# Reading an antibody interface on a selenium/sulfur carrier-like protein

The target is a putative Se/S carrier protein-like domain-containing protein from a Fermentibacteria bacterium; the sequence shown may be one domain of it.

Target sequence: MADHLYMIFKSMTHVLSAERTARKSGIFCRMVPIPREISTDCGMCISVKTQDGPAFLDAVKEKGLEPERVEEHEGSGPKSRCYYS

The binder is an antibody Fv, with heavy chain H: and light chain L:, each numbered sequentially from its first residue.

Starting design: VH: EVQLQQSGAELVRAGSSVKMSCKASGYTFTKFDINWVKQRPGQGLEWIGYIHAGDGDTKYNEKFKGKTTLTVDKSSSTAYMQLRSLTSEDSAVYFCARLSLDIPSIAFAYWGQGTTLTVSS VL: DIQMTQTTSSLSASLGDRVTISCRASQDIDKELNWYQQKPDGTVKLLIYYTSKLVSGVPSRFSGSGSGTDYSLTISNLEQEDIATYFCQQGDDLPLTFGGGTKLEIK

Modelled complex:
């Protein structure tokens, strides 16, 4: 059972806008590197606890910010950031 | 390296339209948004909006809706901004700009050199 | 929209001085505050993001601080190359907004 969801957006602008929107709605989330099995070389996505997924999606949908993909994942949060552009 | 090269200065009559360009190089164009910023002489900077180069999706500052149209040409890695119904208020320097993957903030790490638009009566 | 205010439009200082440029937001922006330098030739570069994080390659004499609605950029040991206009910008909410700028001159 996945304890986190990764919200994959089409651009960094969308990731950052979604993160800000969620935080303003009281939804805790973290920007983390996109898991290697589903990413290009470098990119960020949003990790949110599975129980908060529906609230996150509702909040960002209100702002016209829908993720292009949602992935279930077993995770403890961010381990490292991408070191290159 | 990331570069944004903008088209040259424009002198146009009031009431007409103008289309300026921002050619990107050094990165995967379709993975990023191109943002546009207006600077009037002696005034600050105003964010106009962005276009996602991958699918052409746009987000506009409400102040600039109806005035501006943002487009992209993926084959030439070029973003365009069209301004219509020009007035003297549109005389400004216009920048294109892009975020960096290394900077987890909505902050413009890369800027074009700017395009000066002068609108004459 | 979040209004960004730089009340000092122009500032003069001597080489070697320490100067502080202030920026105020109309609401709490949760440290999502960036600083830009625009040189006299019109070129713009990002100096600082998220209040205090220095962009790679920017001299360490630049620093930023603040929280809530009040933010500042500090330049220690002013050099001739620091002649520029400095803009703050909030990245907390769309539309993105900028301060009016502070022009720094060295006397």
């Amino acid at each position: 059972m996945a304890d986190h969801l990764y919200m994959i957006f089409k651009s960094m602008t969308h990731v950052l806008s979604a993160e800000r929107t969620a935080r303003k709605s009281g939804i805790f989330c973290r920007m983390v590197p996109i898991p290697r099995e589903i990413s290009t070389d470098c990119g960020m996505c949003i990790s949110v606890k599975t129980q908060d997924g529906p609230a996150f999606l509702d909040a960002v949908k209100e702002k016209g910010l829908e993720p292009e993909r949602v992935e279930e994942h077993e995770g403890s949060g961010p381990k490292s950031r991408c070191y290159y552009s | 390296e990331v570069q944004l090269q903008q088209s040259g200065a424009e002198l146009v009559r009031a009431g007409s339209s103008v289309k300026m360009s921002c050619k990107a190089s050094g990165y995967t164009f379709t993975k990023f948004d191109i943002n546009w910023v207006k600077q009037r002489p002696g005034q600050g900077l105003e964010w106009i909006g962005y276009i996602h180069a991958g699918d052409g999706d746009t987000k506009y500052n409400e102040k600039f809706k109806g005035k501006t149209t943002l487009t992209v040409d993926k084959s030439s890695s070029t973003a365009y901004m069209q301004l219509r119904s020009l007035t003297s208020e549109d005389s400004a320097v216009y920048f294109c700009a892009r975020l960096s993957l290394d900077i987890p903030s909505i902050a413009f790490a890369y800027w074009g050199q700017g395009t000066t638009l002068t609108v004459s009566s | 929209d979040i209004q960004m205010t730089q009340t000092t439009s122009s500032l003069s200082a001597s080489l070697g001085d320490r100067v502080t440029i202030s920026c105020r937001a109309s609401q709490d922006i949760d440290k999502e505050l960036n600083w830009y330098q625009q040189k006299p030739d019109g070129t713009v570069k990002l100096l600082i993001y998220y209040t205090s994080k220095l962009v790679s390659g920017v001299p360490s004499r630049f620093s930023g601080s603040g929280s809530g609605t009040d933010y500042s950029l500090t330049i220690s040991n002013l050099e001739q190359e620091d002649i520029a206009t400095y803009f703050c910008q909030q990245g907390d909410d769309l539309p993105l907004t900028f301060g009016g700028g502070t022009k720094l001159e060295i006397k």

Every structure and every binding outcome here is computed, not measured, and could be mistaken.

The site centers on a target helix containing Met12, Thr13, His14, Leu16, Ser17, Arg20 and Arg23, with Lys10 and Ser11 just before it and Cys42 on a nearby loop. It is rich in positive charge. In the starting model, H:Asp55 and H:Asp57 form salt bridges with Lys10, while L:Asp30, L:Glu32 and L:Asp92 do the same with Arg23, Arg20 and Lys24. Between these charged flanks, H:Leu99, H:Leu101 and H:Ile106 lie against the helix. Each round is compared with the reference, the best design so far.

## The light-chain rim near Lys24

What happens if H:Tyr110→Thr, at the end of CDR-H3, is combined with L:Asp93→Tyr in CDR-L3?

Predicted affinity is far lower, and the reference stays. H:Tyr110 has no lasting target contact, and L:Asp93 only grazes Lys24 and Lys63. The variant yields no trustworthy placement, so its new contacts cannot be read. Losing a negative charge near two lysines may contribute, but the pair hides each replacement's share.

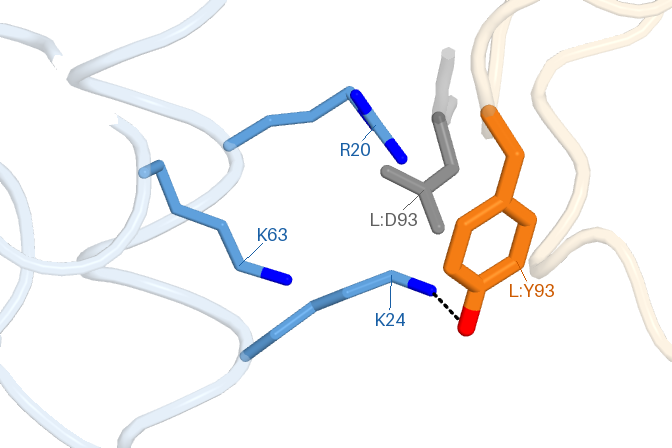
Close-up of L:Asp93→Tyr with target residues Arg20, Lys24 and Lys63; the old side chain is gray, the new one orange and the target's residues blue. In every panel, a dashed line is a polar contact in that particular model; the text counts only contacts that most of the models share.

Does L:Asp93→Leu fare differently when it is joined by H:Lys31→Tyr in CDR-H1?

This pair is also expected to be a much weaker binder, and the reference is unchanged. H:Lys31 lightly meets Lys10 and Ser11, and L:Asp93 has the same slight contacts as before. The model again finds no reliable pose. Contacts this small do not explain so large a drop.

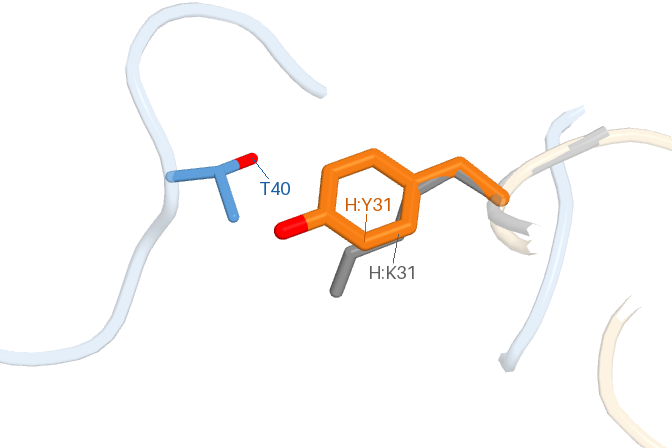
Close-up of H:Lys31→Tyr, laid onto the earlier design's pose, with target residue Thr40.

## Acids facing Lys10 and the start of the helix

Can a small polar side chain serve in CDR-H2? The round tests H:Asp55→Ser, together with H:Ser100→Ile in CDR-H3.

Predicted affinity falls sharply, so the reference is kept. H:Asp55 holds a salt bridge with Lys10, whereas H:Ser100 only brushes Met12. No dependable arrangement emerges for the variant. Serine carries no charge to pair with lysine, a likely part of the loss, though the isoleucine could share the blame.

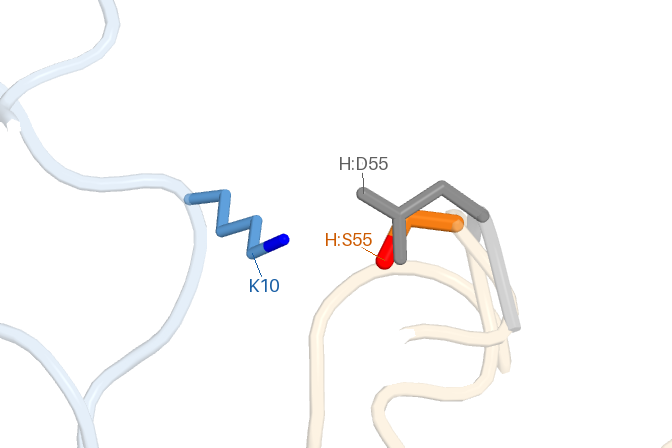
Close-up of H:Asp55→Ser, laid onto the earlier design's pose, with target residue Lys10.

What if H:Asp33→Gly removes a side chain from CDR-H1 while L:Asp30→Glu lengthens one in CDR-L1?

The double variant is expected to bind far more weakly and is not carried forward. H:Asp33 hydrogen-bonds to Ser11 and Thr13; L:Asp30 forms a salt bridge with Arg23. The new complex cannot be placed with confidence. Glycine has no side chain to replace those hydrogen bonds, while glutamate at least keeps its charge, so the glycine is the likelier culprit, though this is not isolated.

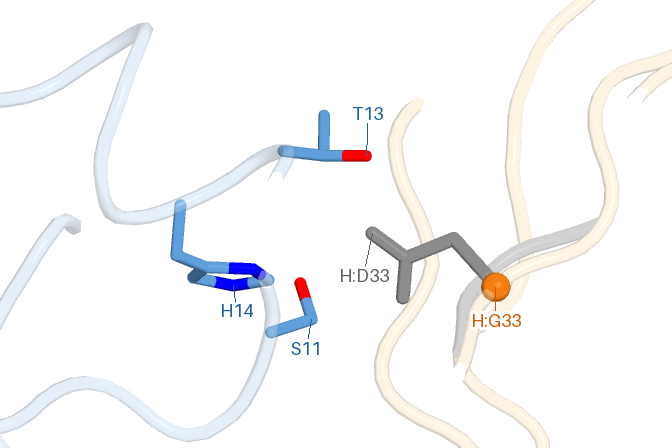
Close-up of H:Asp33→Gly, laid onto the earlier design's pose, with target residues Ser11, Thr13 and His14.

Could an aromatic ring take over from an acid in CDR-H2, with H:Asp57→Tyr made alone?

It is expected to be a far weaker binder, and the reference stands. H:Asp57 forms a salt bridge with Lys10, and with tyrosine the modelled pose is no longer reliable. Here only one residue changes, so the drop belongs to it. Tyrosine cannot supply the negative charge that lysine probably favors.

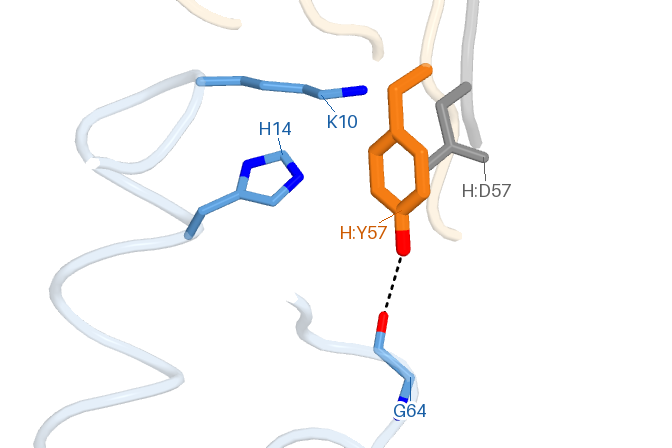
Close-up of H:Asp57→Tyr with target residues Lys10, His14 and Gly64.

## CDR-H3 and its neighbors

How does the interface respond when H:Pro104→Ala trims CDR-H3 and L:Asp92→Gly trims CDR-L3?

Much lower predicted affinity is the result, with no change of reference. H:Pro104 lightly touches Met12, Leu16 and Met31. L:Asp92 forms a salt bridge with Lys24, and its backbone hydrogen-bonds to the same lysine. The variant has no settled pose. Glycine removes the charged partner of Lys24, a plausible cost, but the two replacements cannot be separated.

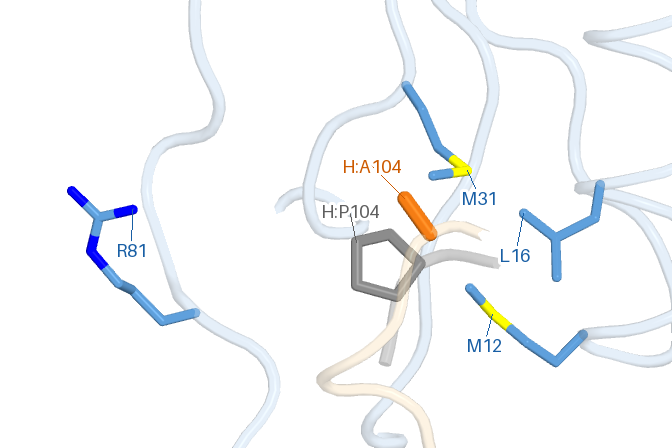
Close-up of H:Pro104→Ala with target residues Met12, Leu16, Met31 and Arg81.

Is a larger hydrophobic side chain useful in the middle of CDR-H3, as in H:Leu101→Phe?

Predicted affinity is essentially level, and the reference is retained. H:Leu101 rests on Met12 and Cys42; phenylalanine makes only light contact with Met12, Met44 and Tyr83. Both side chains are hydrophobic, which may be why the exchange is nearly neutral.

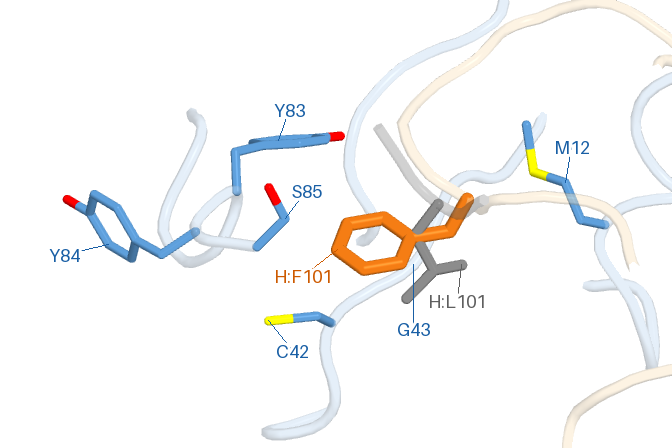
Close-up of H:Leu101→Phe with target residues Met12, Cys42, Gly43, Tyr83, Tyr84 and Ser85.

What follows from H:Asp33→Ile in CDR-H1 with H:Ile106→Leu in CDR-H3?

The pair is expected to be a far weaker binder, so it is set aside. H:Asp33 supplies hydrogen bonds to Ser11 and Thr13, and H:Ile106 lies against Leu16. No credible pose is returned. Isoleucine's side chain cannot hydrogen-bond, whereas leucine resembles what it replaces, so position 33 is the likelier source of the loss.

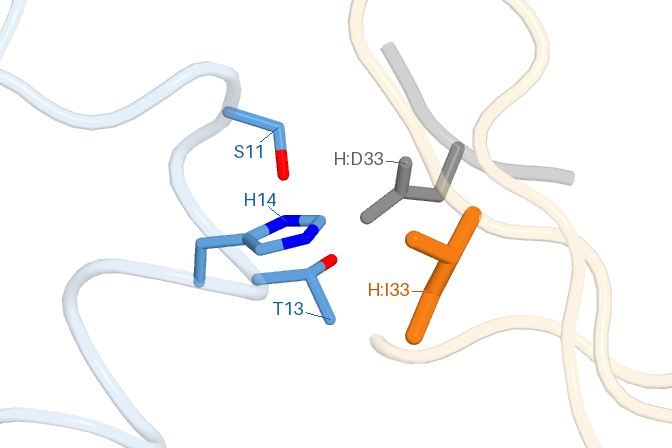
Close-up of H:Asp33→Ile with target residues Ser11, Thr13 and His14.

What if two glutamates enter together, H:Asp57→Glu in CDR-H2 and H:Leu101→Glu in CDR-H3?

Predicted affinity is higher, and this design becomes the reference. H:Glu57 keeps the salt bridge with Lys10 and adds a hydrogen bond to His14. H:Glu101 stays against Cys42 but gives up Met12, and H:Tyr50 loses its contact with His14. The longer acid at 57 may help by engaging both residues, but the gain belongs to the pair.

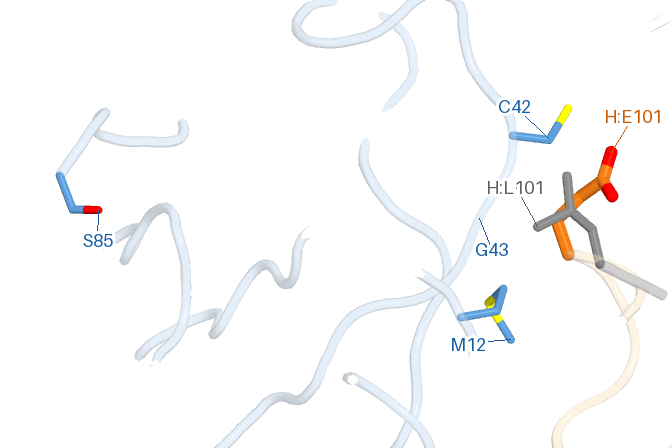
Close-up of H:Leu101→Glu with target residues Met12, Cys42, Gly43 and Ser85.

## CDR-H2 beside Lys10

Now that H:Glu57 is in place, can its neighbor lose its charge? The round makes H:Asp55→Leu, with L:Tyr50→Asn in CDR-L2.

The variant is predicted to bind far more weakly than the new reference, which stays. H:Asp55 pairs with Lys10, while L:Tyr50 merely grazes Arg23. Confidence in the pose is lost. Leucine cannot form a salt bridge, which probably hurts, though the light-chain replacement is not ruled out.

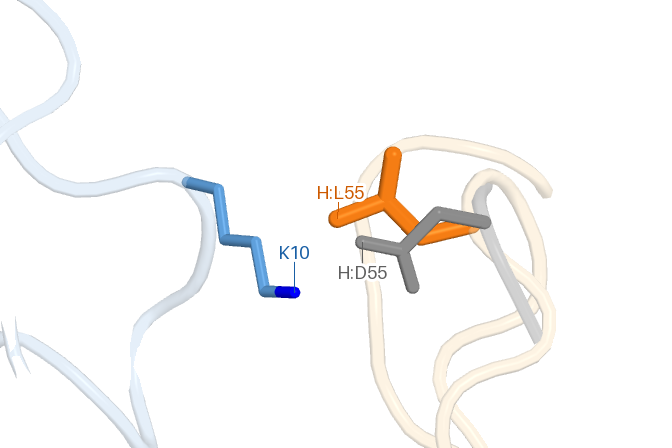
Close-up of H:Asp55→Leu, laid onto the earlier design's pose, with target residue Lys10.

What does rigid, uncharged H:Glu57→Pro do, alongside H:Ser100→Ala in CDR-H3?

It is expected to be a weaker binder, and the reference holds. The pose shifts: H:Pro57 rests on Ser11 and His14, losing the links to Lys10 and His14, and H:Asp55 loses its salt bridge too. H:Glu101 leaves Cys42, and H:Ala100 has no lasting contact. H:Asp33 gains contact with Ser11 and hydrogen bonds to the backbone of Met12 and Thr13, and L:Glu32 no longer sits near the like-charged Glu19. These gains apparently do not repay the lost charge pairing with Lys10.

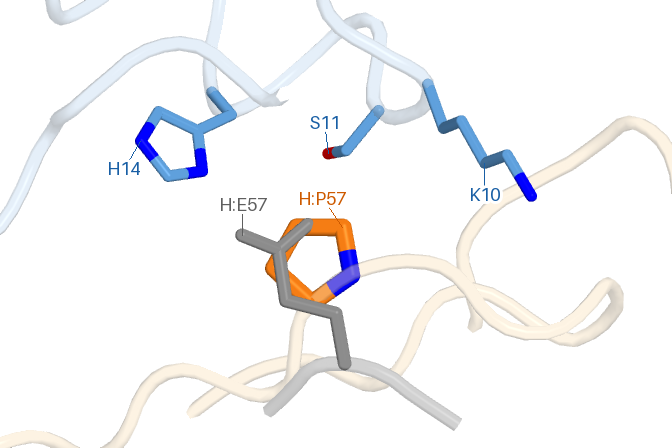
Close-up of H:Glu57→Pro, the old binder laid onto the new pose, with target residues Lys10, Ser11 and His14.

## CDR-H3 along the helix

Can H:Leu99→Asn, a polar replacement of similar size, work against the helix?

Predicted affinity is lower, so leucine remains in the reference. H:Leu99 lies against Met12 and Thr13; asparagine keeps only Met12. A polar side chain is probably a poorer match for hydrophobic methionine.

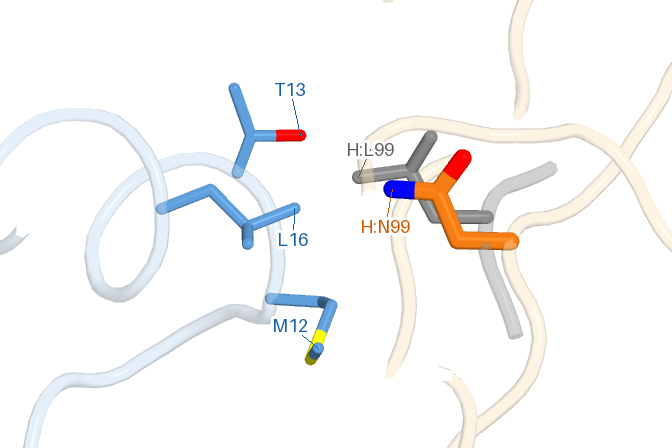
Close-up of H:Leu99→Asn with target residues Met12, Thr13 and Leu16.

What does an aromatic residue with a hydroxyl group bring, in H:Ile106→Tyr?

The variant is expected to be a stronger binder and becomes the reference. Isoleucine touches Leu16; tyrosine covers Thr13 and Leu16 and hydrogen-bonds to Ser17. H:Pro104 also settles against Met44, while H:Asp33 loses its hydrogen bond to Ser11. Tyrosine's mix of aromatic surface and polar group plausibly suits this mixed patch.

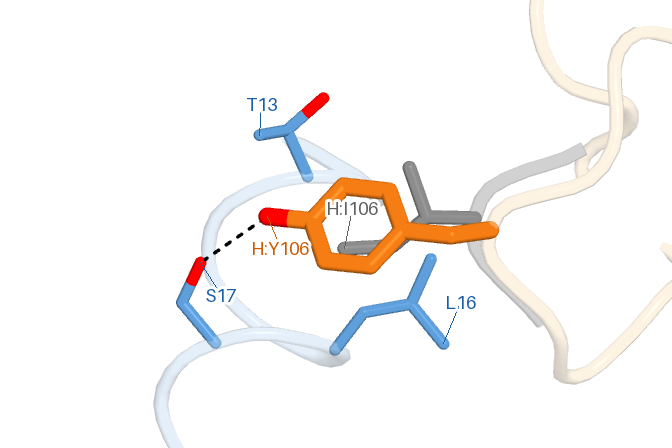
Close-up of H:Ile106→Tyr with target residues Thr13, Leu16 and Ser17.

Does the shorter acid still serve in CDR-H2? Here H:Glu57→Asp is paired with H:Ile103→Val in CDR-H3.

Predicted affinity drops, though not drastically, and the reference is kept. Aspartate retains the salt bridge with Lys10 but not the hydrogen bond to His14. H:Val103 grazes Met12 just as isoleucine did. H:Asp33 regains Ser11, and H:Glu101 loses Cys42. The shorter side chain's missing His14 contact may matter most, but two residues changed.

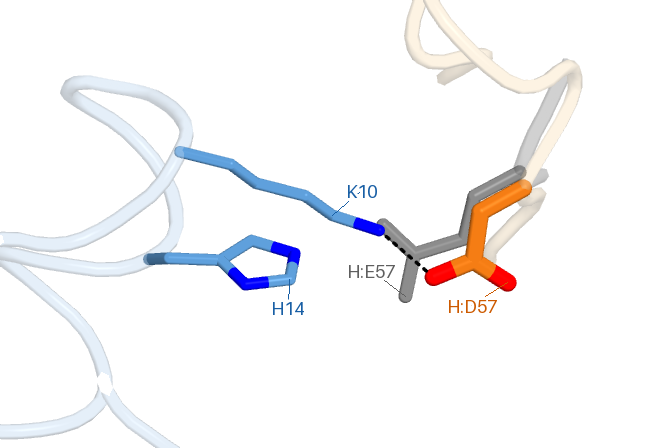
Close-up of H:Glu57→Asp with target residues Lys10 and His14.

Is hydrophobic contact alone enough at position 106, with H:Tyr106→Leu?

This variant is expected to be a weaker binder, leaving the reference with tyrosine. Leucine still lies against Thr13 and Leu16 but loses the hydrogen bond to Ser17. New contacts elsewhere, H:Lys31 with Asp41 and H:Asp33 with Ser11, do not make up the difference. Leucine's lack of a polar group is a likely reason.

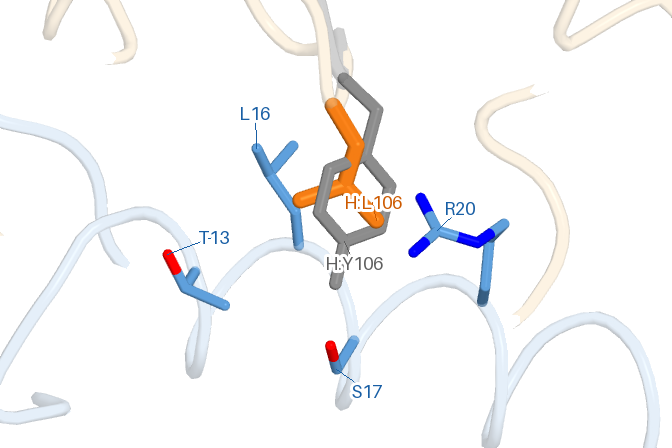
Close-up of H:Tyr106→Leu with target residues Thr13, Leu16, Ser17 and Arg20.

## The two flanks: CDR-L3 and CDR-H2

Can an aromatic side chain stand in for the acid facing Lys24, in L:Asp92→Tyr?

Predicted affinity is much the same, and the reference does not change. The salt bridge with Lys24 goes, but tyrosine lies against Arg20 and Lys24, and its backbone hydrogen-bonds to Arg20. L:Glu32 gains contact with Arg23, while H:Leu99 loses Thr13. The broader aromatic contact may offset the missing charge.

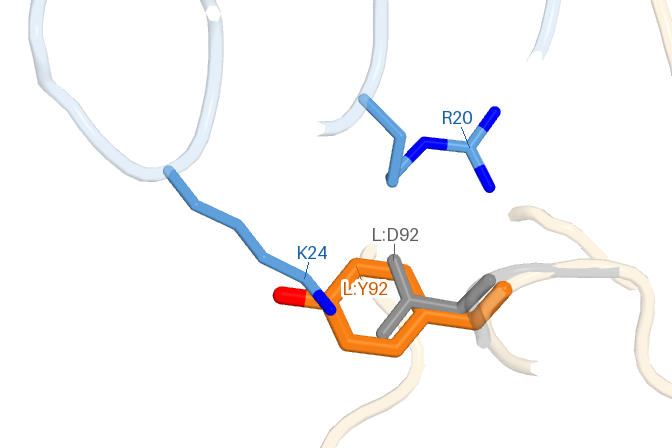
Close-up of L:Asp92→Tyr with target residues Arg20 and Lys24.

What if a basic residue faces Lys10, in H:His52→Arg, with L:Gly91→Ser added in CDR-L3?

Predicted affinity is far lower, and the reference remains. H:His52 lies against Lys10, and L:Gly91 only grazes Arg20. The variant has no pose worth trusting. Arginine's positive charge probably repels Lys10, though the serine's effect is not separated.

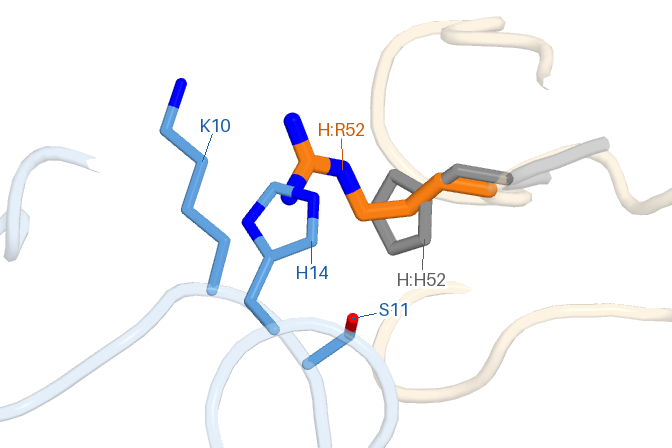
Close-up of H:His52→Arg with target residues Lys10, Ser11 and His14.

## The complex as a whole

The best design differs from the start by H:Asp57→Glu, H:Leu101→Glu and H:Ile106→Tyr. It is expected to be a far stronger binder than the start, with moderate confidence in its modelled interface.

Final design: VH: EVQLQQSGAELVRAGSSVKMSCKASGYTFTKFDINWVKQRPGQGLEWIGYIHAGDGETKYNEKFKGKTTLTVDKSSSTAYMQLRSLTSEDSAVYFCARLSEDIPSYAFAYWGQGTTLTVSS VL: DIQMTQTTSSLSASLGDRVTISCRASQDIDKELNWYQQKPDGTVKLLIYYTSKLVSGVPSRFSGSGSGTDYSLTISNLEQEDIATYFCQQGDDLPLTFGGGTKLEIK

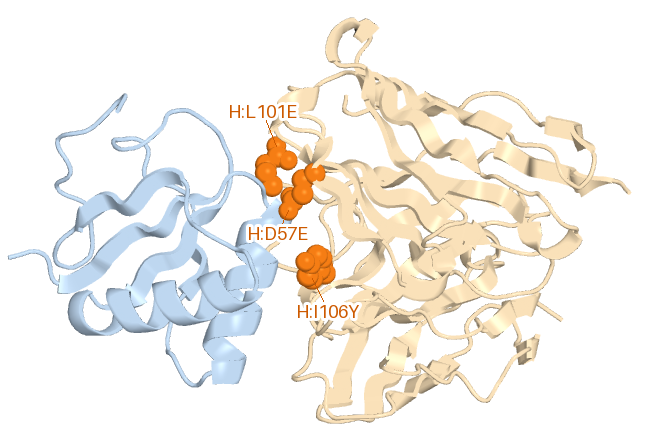
The whole final complex, with the target pale blue, the binder pale orange and the side chains that differ from the start as orange spheres.

## What this target wants from a binder

The predictions favor negative charge around Lys10. Position H:57 gives the clearest evidence: tyrosine alone is far worse, and glutamate is preferred, though its comparisons with aspartate and proline come from pairs. H:Asp55 is best left acidic, since both uncharged replacements fail, again in pairs. Adding positive charge at H:52 looks risky.

Along the helix, H:99 favors a hydrophobic side chain, and H:106 favors tyrosine, which joins contact with Thr13 and Leu16 to a hydrogen bond with Ser17. H:101 is more tolerant: phenylalanine is neutral, and glutamate appears in an improved pair. H:Asp33 is worth keeping for its hydrogen bonding, though both tests there were paired.

On the light chain, acids at 30, 32 and 92 suit Arg23, Arg20 and Lys24. Only 92 has a clean test, and tyrosine is tolerated there. Replacing L:Asp93 fails in two pairs, without a clear contact-based reason. In short, the predictions favor keeping acids opposite the basic residues, hydrophobic or aromatic surface on the helix, and no uncompensated loss of charge near Lys10.